# Side-chain replacements in a minibinder for CtsR

The target is the transcriptional regulator CtsR: MILMATMTDIIEKFIKDLMEEDNSIQIQRNELANLFSCAPSQINYVLTTRFTIDRGYYIESKKGGGGYVQIEKIRKSKDGHIRELLNEKIGSQISYKKAKELLEGLKESDLINERELKLILYAIDDKSLCMPIYELKEKVRSNILKNIIIGLFSIEE

The starting design is a helical minibinder of 63 residues: SRERRERKEQKVRAGVIAMHQLYVDQQRAEAEATGDLELLQRKLLEAQARLDRRLAEIAEEFA

This is the structural model for those sequences.
Amino acid sequence: MILMATMTDIIEKFIKDLMEEDNSIQIQRNELANLFSCAPSQINYVLTTRFTIDRGYYIESKKGGGGYVQIEKIRKSKDGHIRELLNEKIGSQISYKKAKELLEGLKESDLINERELKLILYAIDDKSLCMPIYELKEKVRSNILKNIIIGLFSIEE
Amino acid sequence: SRERRERKEQKVRAGVIAMHQLYVDQQRAEAEATGDLELLQRKLLEAQARLDRRLAEIAEEFA
């Protein structure tokens, strides 16, 4: 059985293709909706679900819903803004699945490499967190990731 | 550069073509369920005309 692409998947791929040569692009929502003959709400859905900080992106909107949006790949920032956003996304508890998604986004943004991704995934696996209560595993995992983020943004290049 | 602009044009064209193909696939699936092949043919002809017009607009924009 052949899987058919969804409208969401097609729009996501298009935006990612535009970003192949640029870490930051600017898009006007209504122009994109017109290009694909879809509702502006569909564009908003793609932006809010597929271009999130735990997937390696963040978005800045300029005035109102029909205006420009800036889509950027995560990169190091000396002002700490991106670090604080990542800490908020991690929270006080995080599942392995959500942690993996966040780390994969950091790899996509070249903040960590493939070897670092694999090693961290082993370190935060349920098997490595030998706690008798599952909630404690998620709390420890959150603390580990927050410390990794501190190190990632504190090491000078 | 002209090469960078041409690559962007091709990415825009590819996105529009992919959306068109999604519509075609959906219409073929619906026609399989209903059996109305004349409606399918009409919808596909209209969709192709819209695609051709959109691609011409893209080519003119990037000219």
């Amino acid at each position: 059985m052949i899987l058919m692409a969804t409208m969401t998947d097609i729009i996501e791929k298009f935006i990612k293709d535009l970003m192949e040569e640029d870490n930051s692009i600017q898009i006007q929502r209504n122009e994109l909706a017109n290009l694909f003959s879809c509702a502006p709400s569909q564009i908003n859905y793609v932006l809010t679900t597929r271009f999130t900080i735990d997937r390696g992106y963040y978005i800045e909107s300029k005035k109102g819903g029909g205006g420009y949006v800036q889509i950027e790949k995560i990169r190091k920032s000396k002002d700490g803004h991106i670090r604080e956003l990542l800490n908020e996304k991690i929270g006080s508890q995080i599942s392995y699945k959500k942690a993996k998604e966040l780390l994969e986004g950091l790899k996509e943004s070249d903040l960590i490499n493939e070897r670092e991704l694999k090693l961290i995934l082993y370190a935060i696996d349920d098997k490595s967190l030998c706690m008798p209560i599952y909630e404690l595993k998620e709390k420890v995992r959150s603390n580990i990731l927050k410390n990794i983020i501190i190190g990632l943004f504190s090491i000078e290049e | 550069s002209r090469e960078r602009r041409e690559r962007k044009e091709q990415k825009v064209r590819a996105g529009v073509i992919a959306m068109h193909q999604l519509y075609v696939d959906q219409q073929r699936a619906e026609a399989e369920a209903t059996g109305d092949l004349e409606l399918l043919q009409r919808k596909l002809l209209e969709a192709q005309a819209r695609l051709d017009r959109r691609l011409a607009e893209i080519a003119e924009e990037f000219a």

The site on CtsR is mostly helical. Its nonpolar residues include Met7, Ile10, Phe14, Leu18, Leu35 and Phe36, with acidic Asp17, Glu20, Glu21 and Asp22 alongside. The binder meets it mainly through its first helix. All structures and binding outcomes here are computer predictions, not measurements.

## Variant 1: alanine 33 to arginine

Problem: Is there any binding benefit from changing alanine 33 to arginine?

Solution: No benefit and no harm is predicted. Neither side chain at this first-helix position makes lasting contact with CtsR, so the added charge apparently finds no partner. The starting design stays.

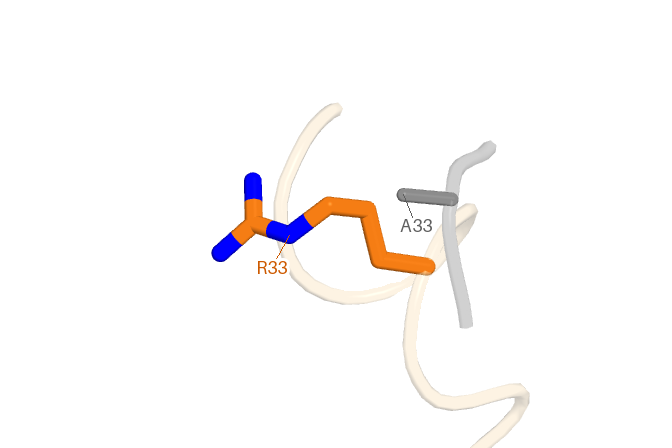
Alanine 33 to arginine, with the old side chain gray and the new one orange; target residues, blue in other close-ups, are too distant to draw. Dashes in these pictures mark polar contacts in a single prediction; the description keeps to bonds found in a majority of the models.

## Variant 2: valine 16 to phenylalanine

Problem: What does valine 16 to phenylalanine do to the interaction with the target?

Solution: It greatly loosens the predicted interaction. Val16, in the first helix, rests against the target's Leu35, whereas the variant has no reliable modelled placement. The ring is probably too bulky for this spot. Valine stays.

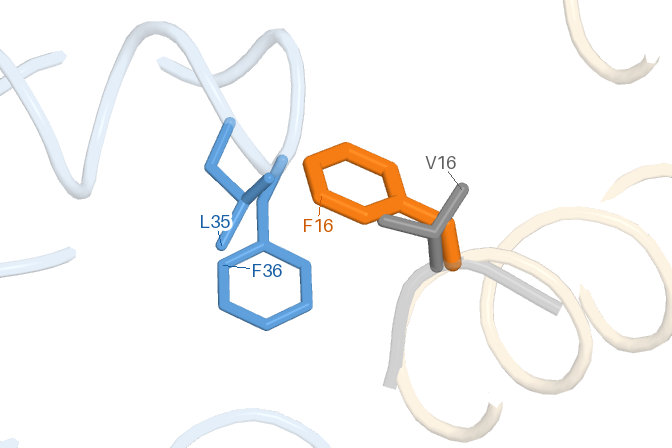
Valine 16 to phenylalanine, overlaid on the earlier design's pose near target Leu35 and Phe36.

## Variant 3: methionine 19 to phenylalanine

Problem: Evaluate methionine 19 to phenylalanine: better binder, worse binder, or equivalent?

Solution: A far worse binder, by prediction. Met19 reaches from the first helix to the target's Met7, Ile10 and Phe36. With phenylalanine, the binder's position becomes uncertain. A rigid ring may not fit where a flexible chain does, and methionine stays.

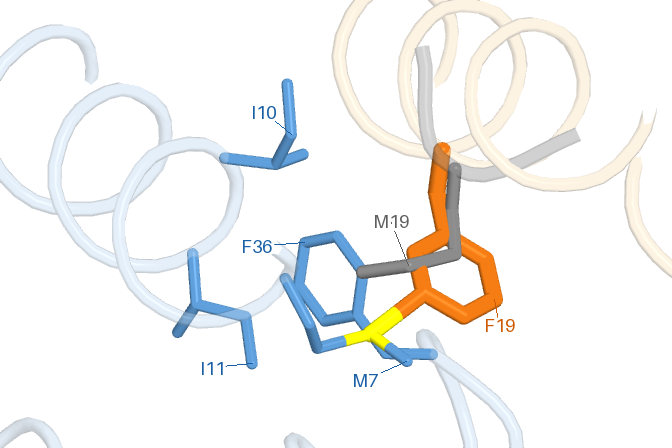
Methionine 19 to phenylalanine beside target Met7, Ile10, Ile11 and Phe36.

## Variant 4: methionine 19 to leucine

Problem: Does binding gain anything from methionine 19 to leucine?

Solution: Nothing; it is a large predicted liability. Methionine's fit against target Met7, Ile10 and Phe36 gives way to no dependable arrangement. Leucine is similarly nonpolar but shorter and branched, suggesting that shape matters here. Met19 remains.

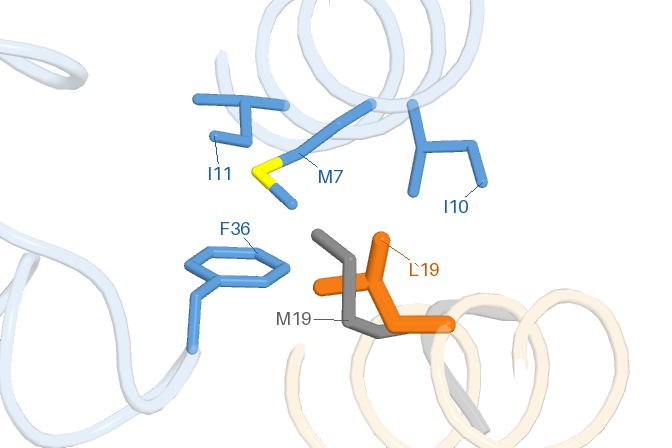
Methionine 19 to leucine among target Met7, Ile10, Ile11 and Phe36.

## Variant 5: leucine 22 to methionine

Problem: Say what leucine 22 to methionine does to the interaction.

Solution: It loosens the modelled interaction. Leu22, a helical turn beyond Met19, lies against the target's Thr6, Met7 and Ile10, while the variant cannot be placed with confidence. Leucine's compact branch may cover this patch better than a straight chain, and it is retained.

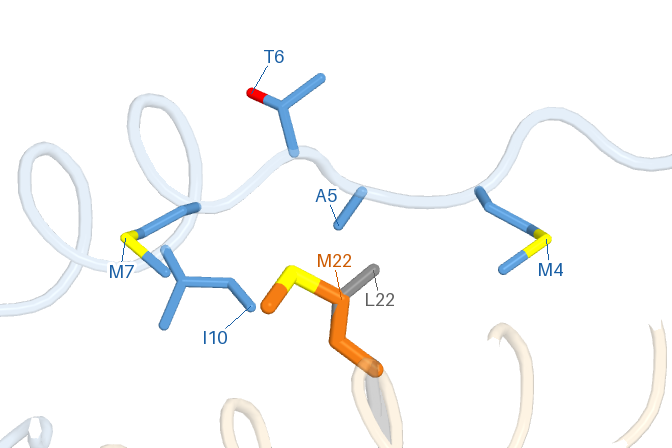
Leucine 22 to methionine near target Thr6, Met7 and Ile10.

## Variant 6: alanine 47 to glycine

Problem: Is alanine 47 to glycine better, worse, or equivalent?

Solution: It gives a better predicted binder. Neither residue at this second-helix position steadily touches CtsR, and glycine usually destabilizes helices, so the contacts leave the gain unexplained. This variant becomes the best design so far.

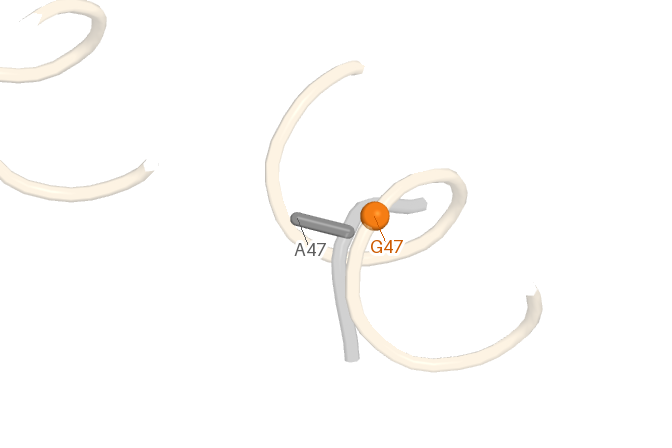
Alanine 47 to glycine, with no target residue near enough to draw.

## Variant 7: arginine 54 to lysine

Problem: Is there any binding benefit from arginine 54 to lysine?

Solution: Yes, a predicted benefit. From the second helix, Arg54 hydrogen-bonds to the backbone of target Asn34 and Leu35 and leans on Leu35. Lysine keeps the Leu35 hydrogen bond, gives up the rest and adds one to Ser37. Its compact amino group may better suit this spot where a target helix ends in a loop. Lys54 joins Gly47 in the best design so far.

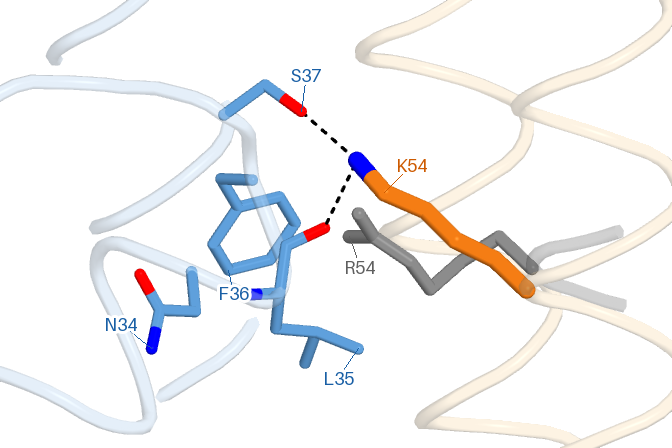
Arginine 54 to lysine beside target Asn34, Leu35, Phe36 and Ser37.

## Variant 8: lysine 54 to asparagine

Problem: How does lysine 54 to asparagine affect the interaction?

Solution: It loosens the predicted interaction sharply. Asparagine only grazes target Leu35, losing lysine's hydrogen bonds to that residue's backbone and to Ser37. The binder's Arg50 picks up Ser37, but its Val12 loses contact with Leu35. Short, neutral asparagine probably lacks the reach of lysine or arginine. Lys54 stays.

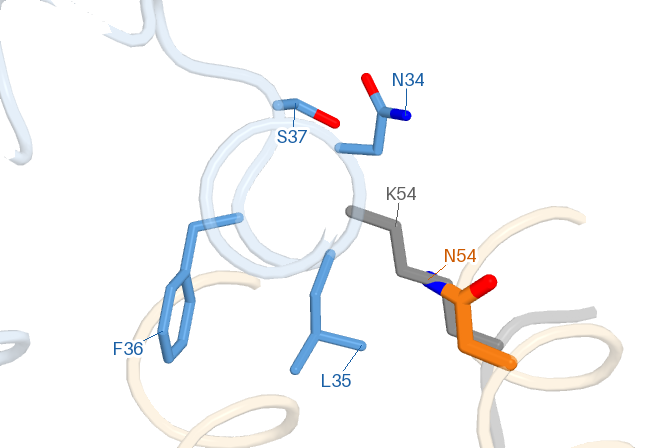
Lysine 54 to asparagine near target Leu35 and Ser37.

## Variant 9: methionine 19 to leucine

Problem: With Gly47 and Lys54 present, evaluate methionine 19 to leucine: better, worse, or equivalent?

Solution: A much worse binder is predicted. Met19 now touches the target's Ile11 as well as Met7, Ile10 and Phe36, and the leucine variant again lacks a trustworthy placement. The earlier gains do not make up for losing methionine, which stays.

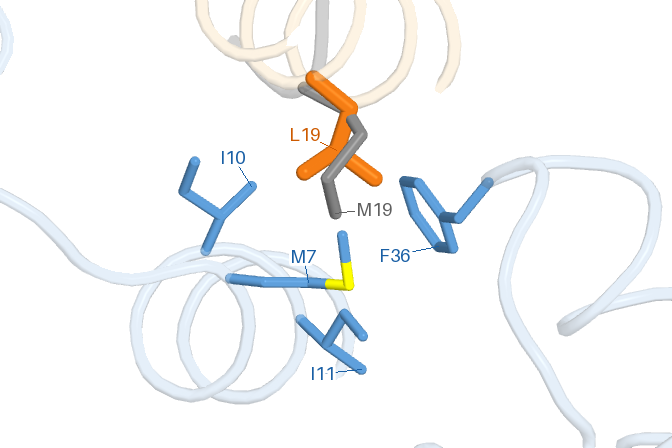
Methionine 19 to leucine facing target Met7, Ile10, Ile11 and Phe36.

## Variant 10: methionine 19 to phenylalanine

Problem: In that same design, does methionine 19 to phenylalanine offer any binding benefit?

Solution: None. It is a severe predicted liability. Methionine nestles among target Met7, Ile10, Ile11 and Phe36, while phenylalanine leaves the complex poorly defined. Both a branch and a ring fare badly in both backgrounds, so the pocket seems to need a slender, flexible chain. Met19 is kept.

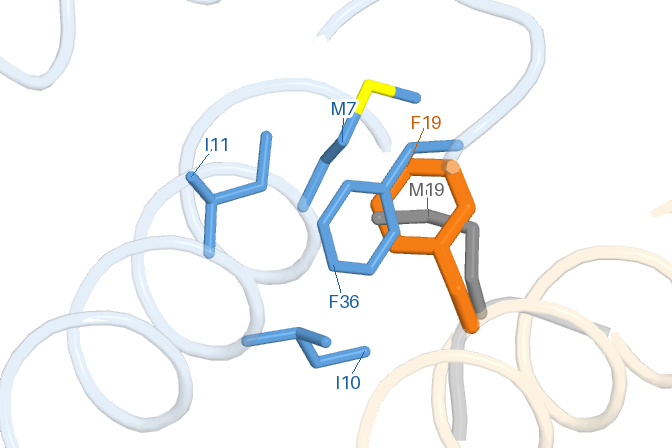
Methionine 19 to phenylalanine amid target Met7, Ile10, Ile11 and Phe36.

## Variant 11: glycine 15 to leucine

Problem: Say what glycine 15 to leucine does to the interaction.

Solution: It greatly loosens the computed interaction. Gly15, in the first helix, just brushes the target's Ile10 and Phe36; with leucine, no convincing arrangement emerges. Having no side chain probably lets the helix lie close to CtsR, where leucine would push it away. Glycine remains.

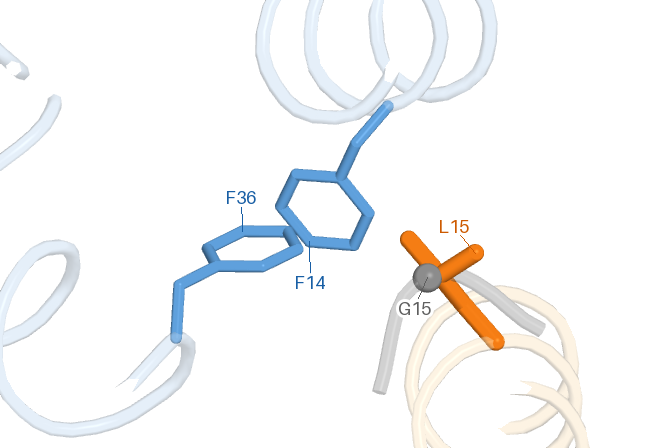
Glycine 15 to leucine beside target Phe14 and Phe36.

## Variant 12: aspartate 25 to serine

Problem: Evaluate aspartate 25 to serine: better binder, worse binder, or equivalent?

Solution: Equivalent, as modelled. Asp25, in the first helix, has no lasting target contact, and serine only skims the target's Met4. The binder's Arg4 loses a hydrogen bond to the backbone of target Glu21, at no evident cost. Position 25 appears peripheral, and aspartate stays.

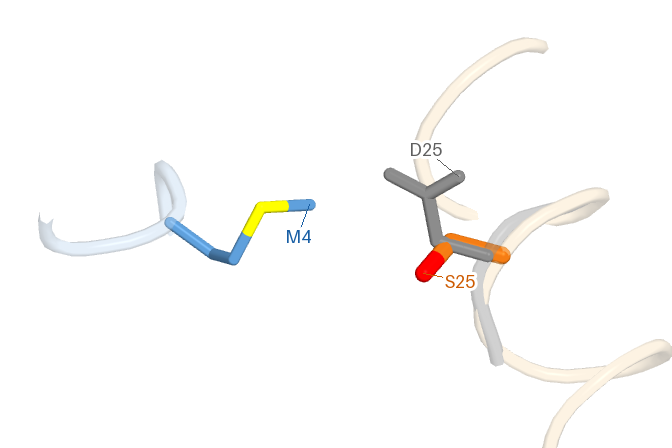
Aspartate 25 to serine near target Met4.

## Variant 13: leucine 22 to valine

Problem: Does leucine 22 to valine bring any binding benefit?

Solution: No, it is a predicted liability. Leucine sits firmly against target Met7 and Ile10, which the shorter valine scarcely reaches. Since methionine also does worse, the patch seems to favor leucine's combination of length and branching. Leu22 is retained.

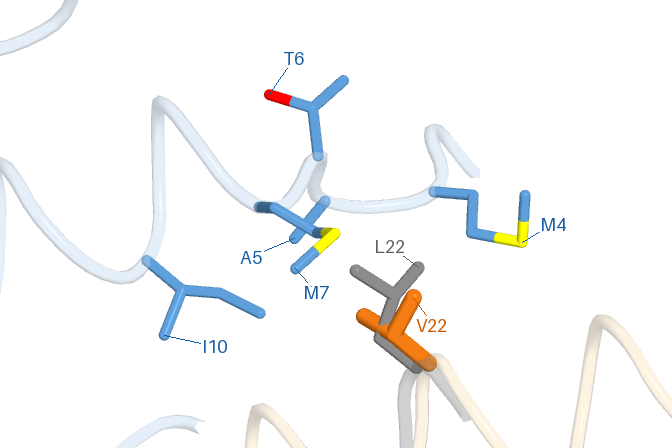
Leucine 22 to valine beside target Thr6, Met7 and Ile10.

## Variant 14: lysine 11 to tyrosine

Problem: What does lysine 11 to tyrosine do to the interaction?

Solution: It loosens the predicted interaction considerably. Lys11, in the first helix, lies along target Asp17 and Leu18, hydrogen-bonds to the Asp17 backbone and forms a salt bridge with Glu20. Tyrosine touches Phe14, Asp17 and Leu18 but makes neither polar link. The binder's Arg4 also loses its contacts with target Glu21, including a salt bridge. Extra ring contact apparently cannot replace positive charge at this acidic edge, so lysine stays.

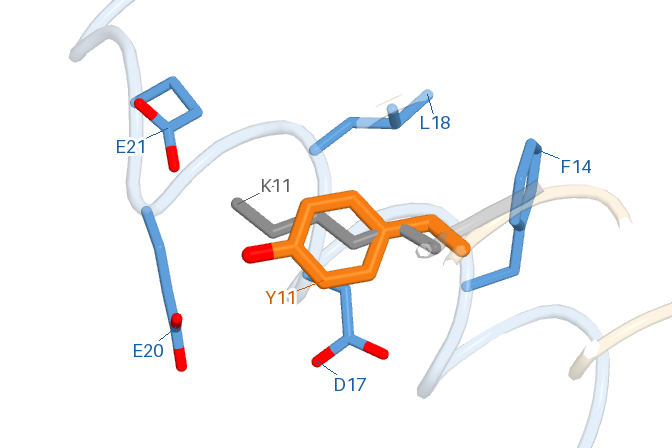
Lysine 11 to tyrosine among target Phe14, Asp17, Leu18, Glu20 and Glu21.

## Variant 15: leucine 45 to glutamate

Problem: Is leucine 45 to glutamate better, worse, or equivalent?

Solution: The predicted binding is equivalent. Neither side chain at this second-helix position engages CtsR steadily, which may be why a new charge is tolerated. The binder's Arg4 and Lys8 stop resting on target Glu21 and Leu18, respectively, without notable effect. Leucine stays.

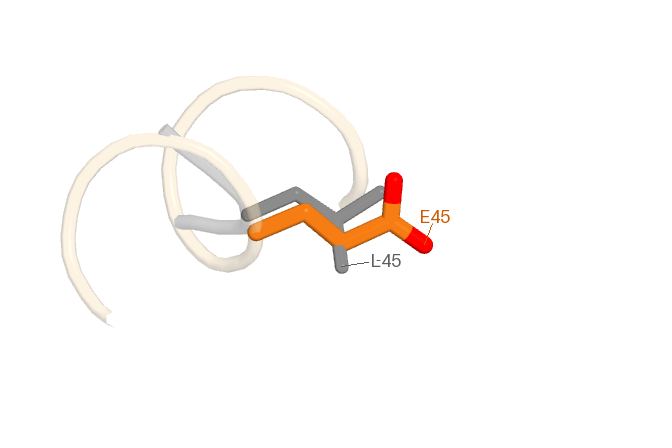
Leucine 45 to glutamate, too far from the target for any of its residues to be drawn.

## Variant 16: valine 16 to tyrosine

Problem: Is there any binding benefit from valine 16 to tyrosine?

Solution: None. It is a major predicted liability. Valine contacts target Leu35, but the tyrosine variant, like the phenylalanine one, cannot be positioned reliably. The shared result suggests too little room for an aromatic ring. Val16 remains.

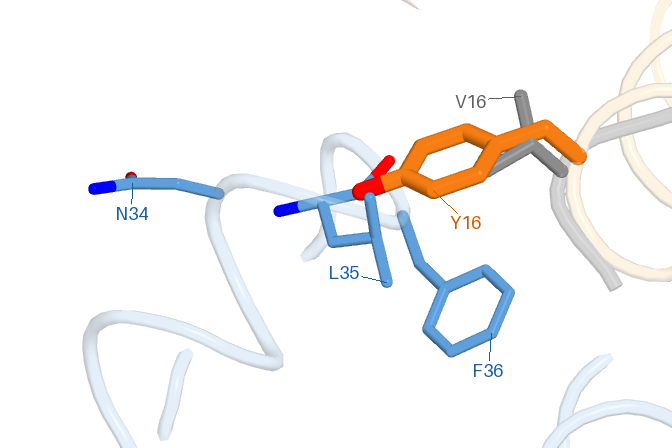
Valine 16 to tyrosine, overlaid on the earlier design's pose near target Asn34, Leu35 and Phe36.

## Variant 17: alanine 18 to proline

Problem: Say what alanine 18 to proline does to the interaction.

Solution: It loosens the modelled interaction drastically. Ala18 sits against the target's Ile10, and with proline the binder's placement becomes doubtful. Proline cannot donate a backbone hydrogen bond and probably distorts the first helix in the middle of the interface. Alanine is kept.

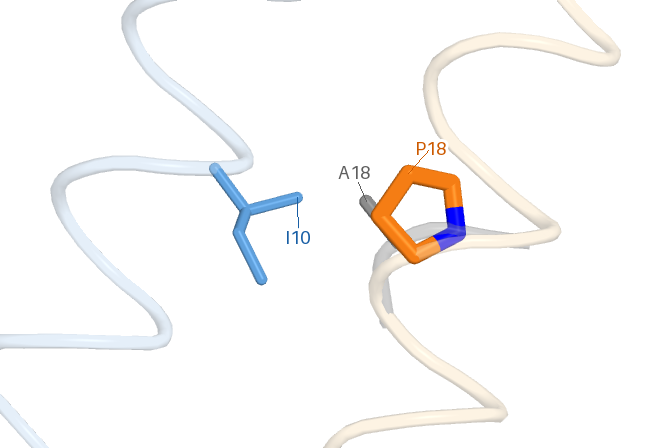
Alanine 18 to proline next to target Ile10.

## Variant 18: valine 12 to tyrosine

Problem: Evaluate valine 12 to tyrosine: better binder, worse binder, or equivalent?

Solution: A better binder, by prediction. Val12, in the first helix, contacts target Phe14 and Leu35. Tyrosine keeps both, reaches Leu18 and hydrogen-bonds to Glu31, although the binder's Arg4 and Lys8 no longer rest on target Glu21 and Leu18. A nonpolar ring with a polar tip seems well matched to this hydrophobic patch with an acidic rim. Tyr12 is carried forward.

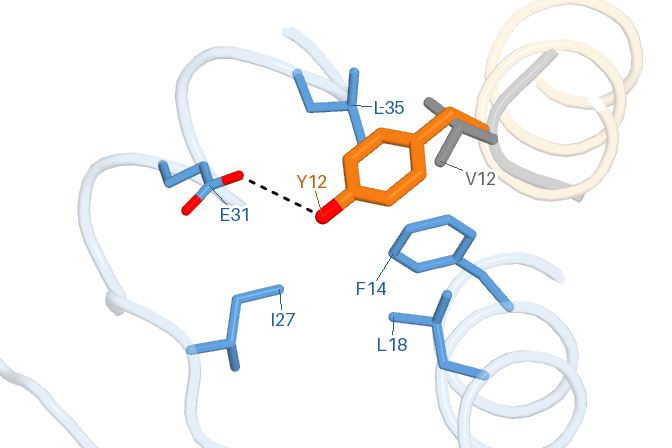
Valine 12 to tyrosine among target Phe14, Leu18, Ile27, Glu31 and Leu35.

## What CtsR wants from a binder

The best design overall combines Tyr12, Gly47 and Lys54: SRERRERKEQKYRAGVIAMHQLYVDQQRAEAEATGDLELLQRKLLEGQARLDRKLAEIAEEFA

Its modelled interface is confidently defined, and it is predicted to bind far better than the starting design.

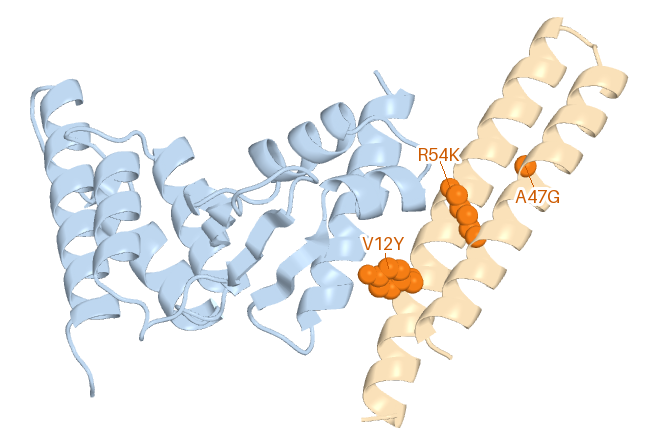
The whole final complex, with the target pale blue, the binder pale orange and side chains that differ from the start as orange spheres.

The predictions favor a closely fitted nonpolar face on the binder's first helix. Flexible Met19 fills the pocket formed by target Met7, Ile10, Ile11 and Phe36, while Leu22 covers target Thr6, Met7 and Ile10. Small residues suit binder positions 15, 16 and 18, whereas position 12 has room for a tyrosine that reaches target Glu31.

Around this face, the predictions favor long, positively charged side chains. The binder's Lys11 pairs with target Glu20 and Glu21, and its Lys54 hydrogen-bonds to target Ser37 and the Leu35 backbone. Binder Arg4 and Arg7 also form salt bridges at the acidic edge, though neither is tested by replacement. Gly47 is favored for reasons the contacts do not reveal.

The changes to avoid, on these predictions, are bulk at binder positions 15 and 16, proline at 18, differently shaped nonpolar residues at 19 and 22, and swapping the lysines at 11 and 54 for neutral residues like those tried.